Mutating a nanobody against a MarR family regulator

The target was a MarR family transcriptional regulator from Pseudomonadota, possibly a single domain of it: MTESVTFPKGDLRRMLVVLAAIDSTPDATLVKVVARTGLAKKTVTDLIAQAGSQAMVKISKQGPVYAIEDWGPLLKKAGVRQLLKGAAAT

The starting nanobody, numbered sequentially along its chain, was: QVQLQESGGGLVQAGDSLRLSCTTSGSISDIIGMGWFRQAPGEEREFGASIFEFGITKYADSVKGRFTISRDNAKNTVYLQMNSLKAEDTAVYYCAAEVFDEARDEPVPDYWGQGTQVTVSS

The two are predicted to dock like this:
Amino acid sequence: MTESVTFPKGDLRRMLVVLAAIDSTPDATLVKVVARTGLAKKTVTDLIAQAGSQAMVKISKQGPVYAIEDWGPLLKKAGVRQLLKGAAAT
Amino acid sequence: QVQLQESGGGLVQAGDSLRLSCTTSGSISDIIGMGWFRQAPGEEREFGASIFEFGITKYADSVKGRFTISRDNAKNTVYLQMNSLKAEDTAVYYCAAEVFDEARDEPVPDYWGQGTQVTVSS
């Protein structure tokens, strides 16, 4: 399968897509997040690490399951969801 | 259950544009992606384009740069804008809704529309 993604490499919205997928997925394993986002597995894991180190988002991993423990002071969950609804409309 | 209805197919000339629409109804919360597939006479159904739940898009090489998939969530509609059409784009175009298959740990196209014919004459 050949792919072309809406948000280019380095676009902040790729991180926001991953965060939204984790937040909305029951038992959010890497496989489920990859399936729901359409991003490569390595890209997803890199963005999860960057969300912690660069955006102060606390993400836990219990066994294979990711969860957002704290969105932190920089990002608002509702704003992320609203932005991504608009982006999907294009 | 999910119902899919395609529209917008027809007969056009090479170089023309055409826009397909796919409206979803029913229980759409399980859908993680929407896609367009196509089947030429005597061929297997092949992937064309998809848009994932959060806006990431993917395209087959044969249509990349000419086709654009987009979505209007308020209308529960996915579009396929097809530009610079070629005779080889002639096919029945199917809208599909993908769900996560727990047994396979992957998305699968589980719901299909009836198809809409696109014919490109040279």

Every structure and outcome here was computed, with no affinity measurements behind them.

The first round made F54T+I56D in the binder's CDR2, and the predicted result was a large loss of binding. Phe54 had rested against the target's helical Val17, Ala20, Ala21 and Arg36, and Ile56 against its Val5, Phe7, Thr37 and Leu39. The variant could not be placed reliably. Shrinking one hydrophobic side chain and charging the other probably undermined this largely nonpolar contact, though their shares could not be separated.

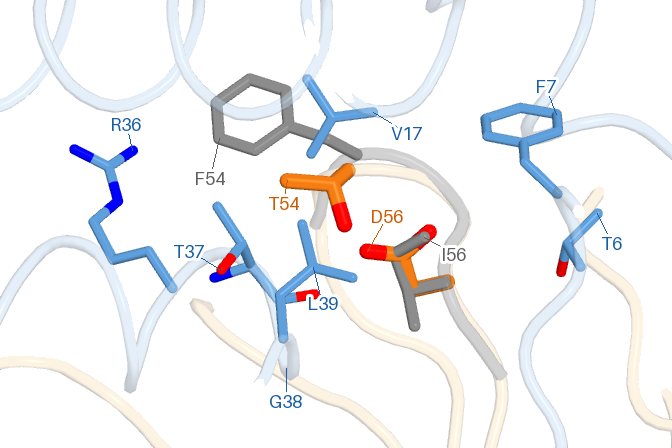
F54T+I56D laid onto the earlier pose near target Phe7, Val17, Arg36 and Leu39, with old side chains gray, new ones orange and target residues blue. Here and below, any dashes link polar atoms that lie close in one sampled model; a bond that most other predictions lack is treated as absent in the text.

With F54S alone, predicted binding suffered badly. Again no dependable pose emerged. Serine is too small to cover the target's valine and alanines as the ring had, which suggested that the binder needed bulk here.

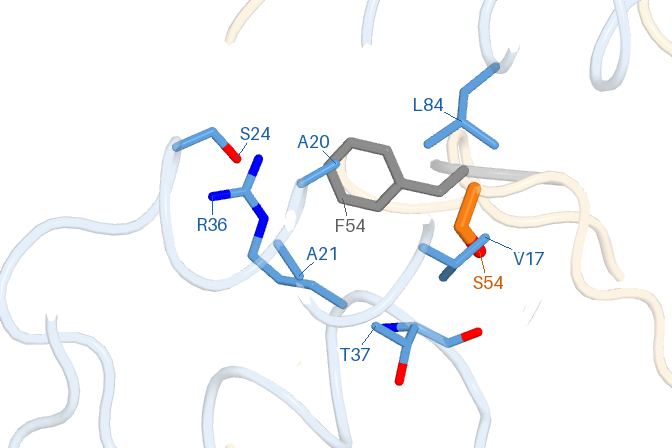
F54S laid onto the earlier pose, near target Val17, Ala20, Ala21 and Arg36.

Owing to F52Q+T57N, the modelled complex weakened greatly. The binder's Phe52 had lain against target Thr37 and Gly38, while its Thr57 hydrogen-bonded to Thr6 and paired backbones with Val5. The new arrangement was too uncertain to read. Losing the flat ring or the threonine's geometry could each have been responsible.

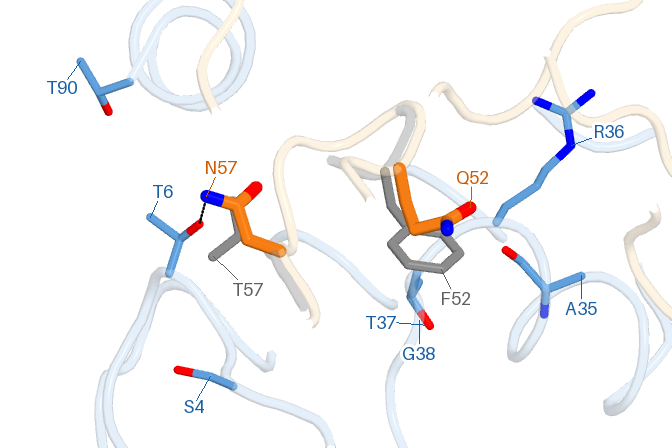
F52Q+T57N, with target Ser4, Thr6, Thr37 and Gly38.

My read on Y59L+D105L was no real difference in predicted affinity. The binder's Tyr59 had only grazed target Thr2 and Ser4, whereas Leu59 made a backbone hydrogen bond with Ser4. In CDR3, Leu105 touched target Val31 as the aspartate had, but the binder's Pro107 lost its contact with target Ala35. These small shifts may have cancelled, and the starting design remained the current lead.

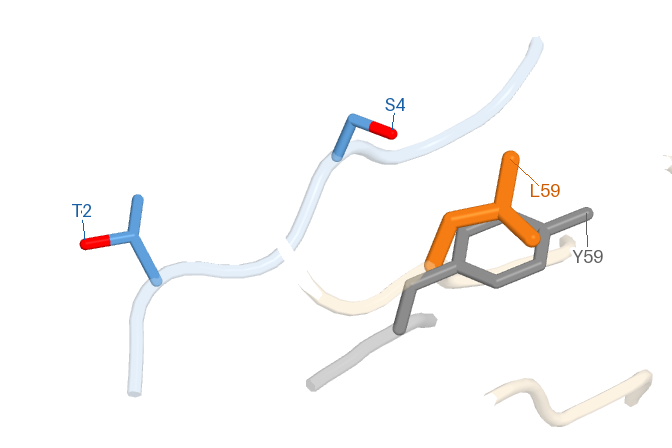
Y59L, with target Thr2 and Ser4.

When the binder took on G55E+D105M, the prediction was a steep loss of binding. Its Gly55 had made a backbone hydrogen bond to target Thr6, and the variant found no convincing placement. Since position 105 had just accepted leucine, I suspected the glutamate, which could crowd or strain a turn suited to glycine. Neither mutation was tested alone, however.

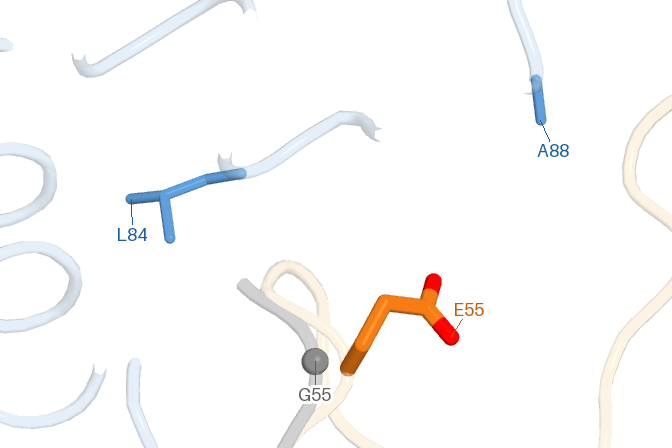
G55E, with target Leu84 and Ala88.

As for K58S, predicted binding suffered. The binder's Lys58 had packed against target Glu3 and Gly38 and hydrogen-bonded to the backbones of Ser4 and Gly38. Serine kept no lasting contact, presumably because it lacked the reach to span these two target loops.

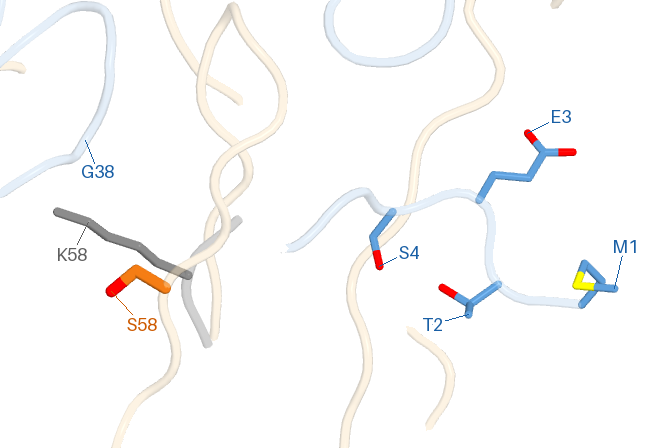
K58S, with target Glu3, Ser4 and Gly38.

With E53D, the modelled complex weakened. The binder's Glu53 had formed a salt bridge with target Arg36. Aspartate kept it, and the neighbouring Phe52 even gained a contact with that arginine, so the contacts did not explain the loss. Perhaps the shorter acid made the bridge with poorer geometry.

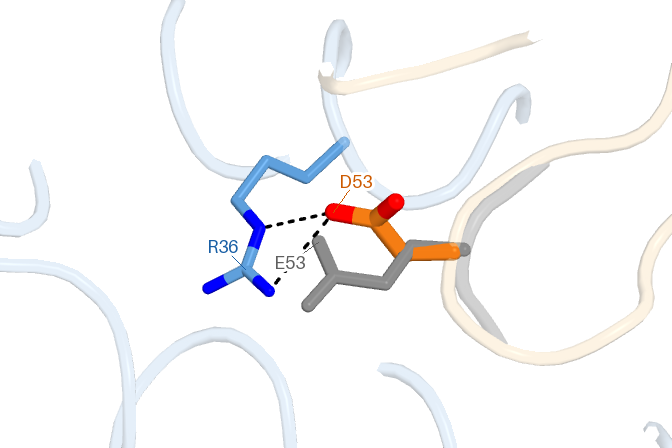
E53D, with target Arg36.

I read F54Y+K58D as a large drop in predicted affinity. The model gave no trustworthy pose. Tyrosine preserved the binder's ring at 54, but aspartate removed the lysine's reach and put a negative charge near target Glu3. After K58S, position 58 was the likelier culprit, although this pair could not establish that.

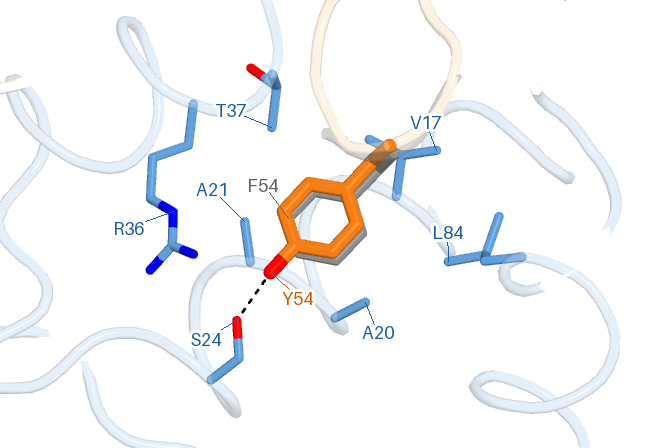
F54Y, with target Val17, Ala20, Ala21, Ser24 and Arg36.

Giving the binder E98L brought a predicted improvement in binding. Neither glutamate nor leucine at this CDR3 position held any steady contact with the target. The one addition lay elsewhere, a hydrogen bond from the binder's Thr57 to the backbone of target Thr6. The effect was probably indirect, perhaps through how CDR3 sat against the rest of the nanobody. This variant became the current lead.

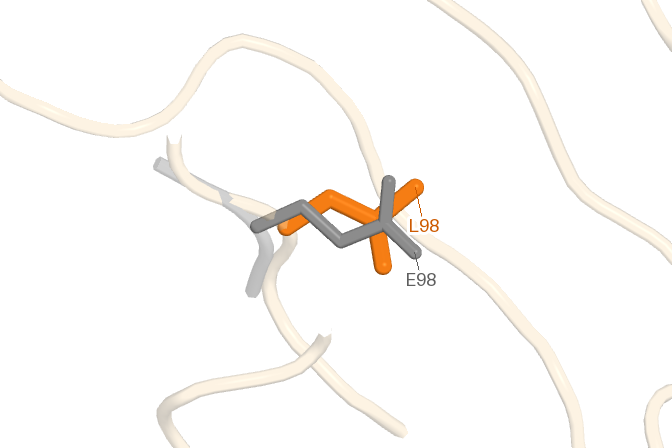
E98L, with no target residue close enough to draw.

In the case of F54Y+P109L, predicted binding improved. In the current lead, Phe54 had touched target Val17, Ala20 and Ala21. Tyr54 kept all three, packed against Arg36 as well, and hydrogen-bonded to Ser24 and Arg36. Position 109 stayed off the target before and after, while the binder's Glu102 gained a salt bridge with target Lys32.

Some grip on the target's N-terminal loop was given up: the new bond from binder Thr57 to the Thr6 backbone went, as did the Lys58 backbone bond and Tyr59 packing with target Ser4. A hydroxyl finding polar partners at the edge of a hydrophobic patch was an appealing explanation for the net gain, but P109L could have contributed by reshaping CDR3. Both mutations joined E98L in the current lead.

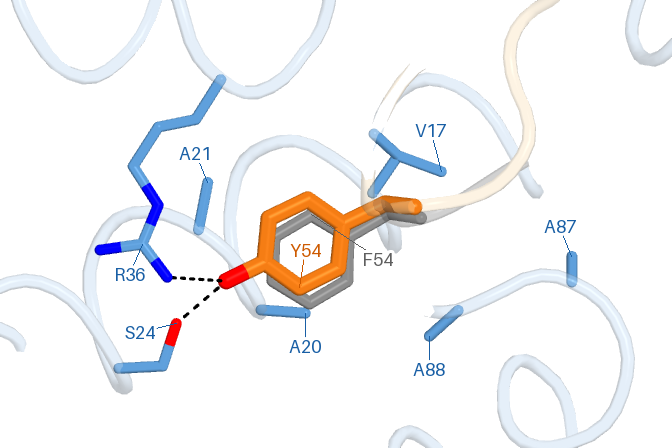
F54Y, with target Val17, Ala20, Ala21, Ser24 and Arg36.

After I28T+F52Y, the modelled complex held about as well as before. The binder's position 28, in CDR1, had no regular contact as either residue. Tyr52 lay on target Thr37 and Gly38 just as phenylalanine had, and its hydroxyl found no partner there. The pair was not kept.

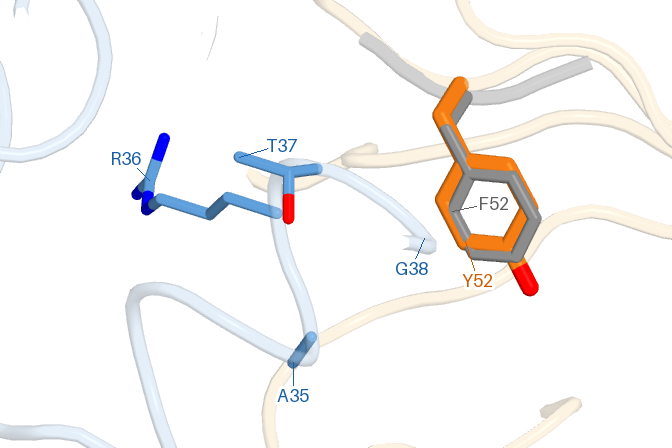
F52Y, with target Thr37, Gly38 and their neighbours.

My read on D30G+F52Y was little change in predicted affinity. Neither Asp30 nor Gly30 in the binder engaged the target, and Tyr52 repeated the same packing. Removing this CDR1 charge seemed to matter little, and the current lead stood.

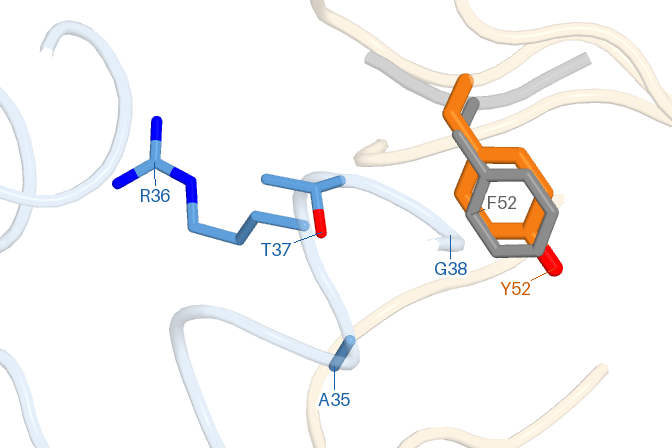
F52Y, with target Ala35, Arg36, Thr37 and Gly38.

When the binder took on I32L, the result was a predicted loss of binding. Both side chains at this CDR1 position packed against target Ala35 and Arg36, so the contacts offered no explanation. Isoleucine branches closer to the backbone and may have fitted the helix surface more snugly.

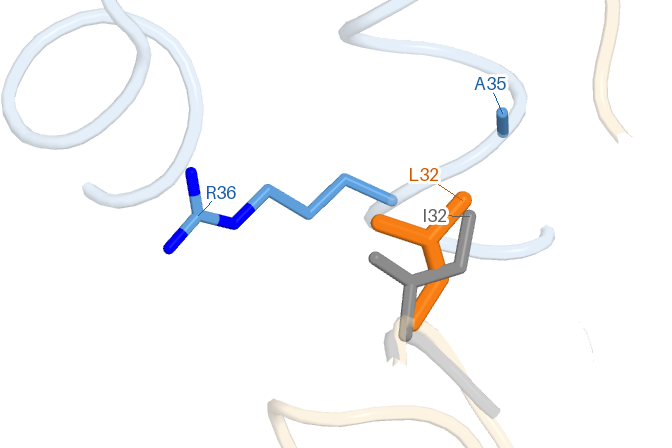
I32L, with target Ala35 and Arg36.

On F100D, predicted binding suffered severely. The binder's Phe100 had covered target Val31, Lys32 and Ala35. Aspartate traded that packing for a salt bridge with Arg36, while the binder also lost its Glu102 bridge to target Lys32 and its Ile56 contact with target Phe7. An extra charge pair apparently could not replace a ring that helped seat CDR3 on the helix.

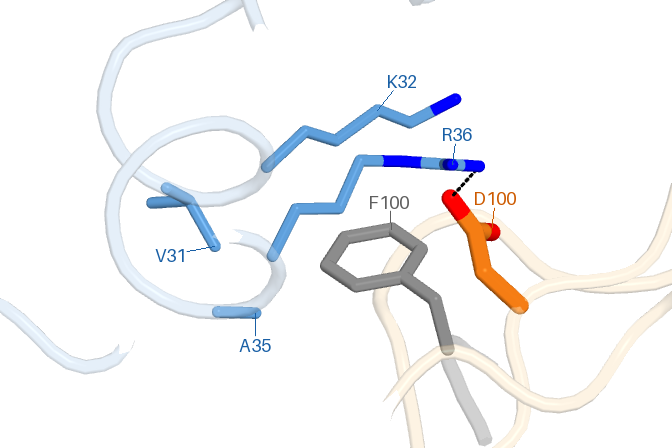
F100D, with target Val31, Lys32, Ala35 and Arg36.

With F52Y by itself, the modelled complex stayed much as it was. The binder's ring still rested on target Thr37 and Gly38. This isolated what the earlier pairs had implied, that either aromatic residue would serve, and Phe52 was retained.

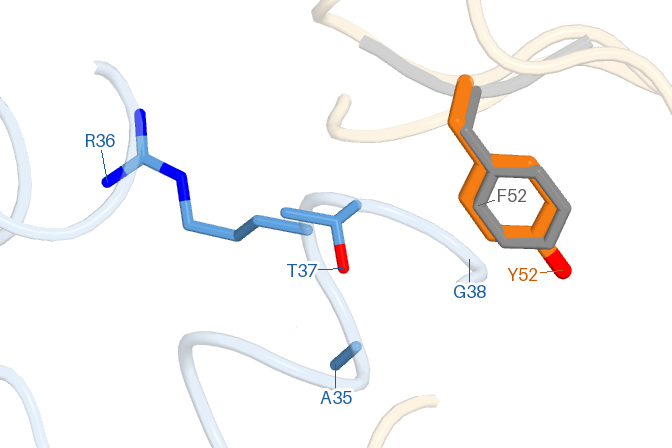
F52Y, with target Thr37, Gly38 and the adjacent Ala35 and Arg36.

I read M34I as making no real difference to predicted affinity. Neither residue at this CDR1 position made sustained contact with the target, and one hydrophobic side chain seemed to stand in for the other. It was not carried forward.

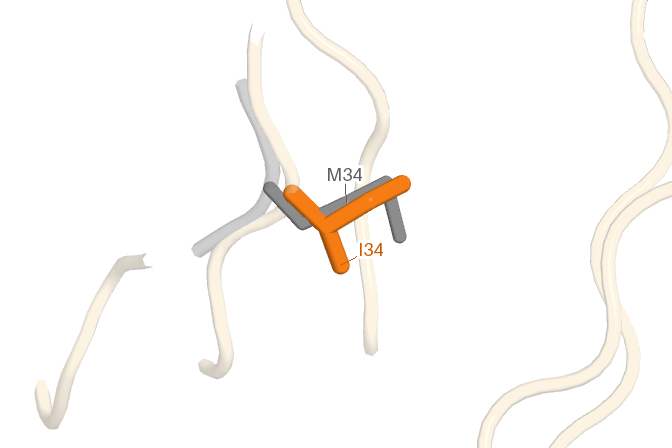
M34I, with no target residue near enough to show.

The best design was therefore the one from round ten, carrying F54Y+E98L+P109L. Its predicted binding was far better than that of the start, although its interface was modelled with only moderate confidence. Its sequence was: QVQLQESGGGLVQAGDSLRLSCTTSGSISDIIGMGWFRQAPGEEREFGASIFEYGITKYADSVKGRFTISRDNAKNTVYLQMNSLKAEDTAVYYCAALVFDEARDEPVLDYWGQGTQVTVSS

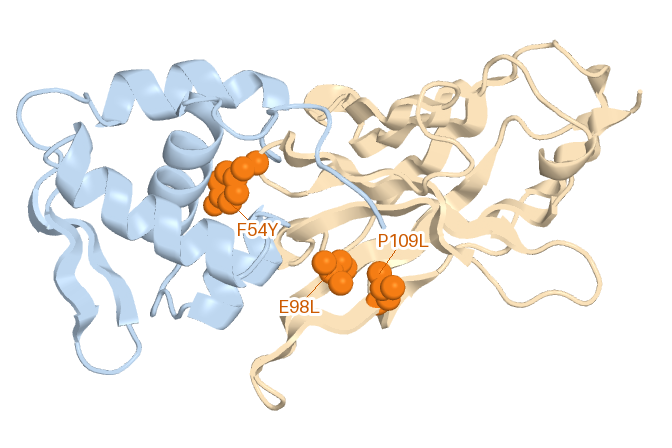
The final complex, target pale blue and binder pale orange, with the side chains that differ from the start as orange spheres.

For this target, the predictions favored hydrophobic packing on the helices, edged with polar contacts. The binder's position 54 wanted an aromatic ring over target Val17, Ala20 and Ala21, and in the best design a tyrosine there also reached Ser24 and Arg36. Phe100 covered target Val31, Lys32 and Ala35, and either phenylalanine or tyrosine suited position 52 against Thr37 and Gly38. Isoleucine was preferred to leucine at binder position 32, glutamate to aspartate at 53 opposite target Arg36, and lysine to serine at 58 beside target Gly38.

The best design also retained Gly55, Ile56 against target Phe7, Thr37 and Leu39, and Thr57 bonded to target Thr6, though these three were only ever mutated in pairs. Its CDR3 added Glu102 opposite target Lys32 and Pro107 on Ala35, with leucine favored at 98 despite lying off the interface. The predictions argued most strongly against replacing the rings at 54 and 100 with small polar or charged residues, even when a new salt bridge came in exchange.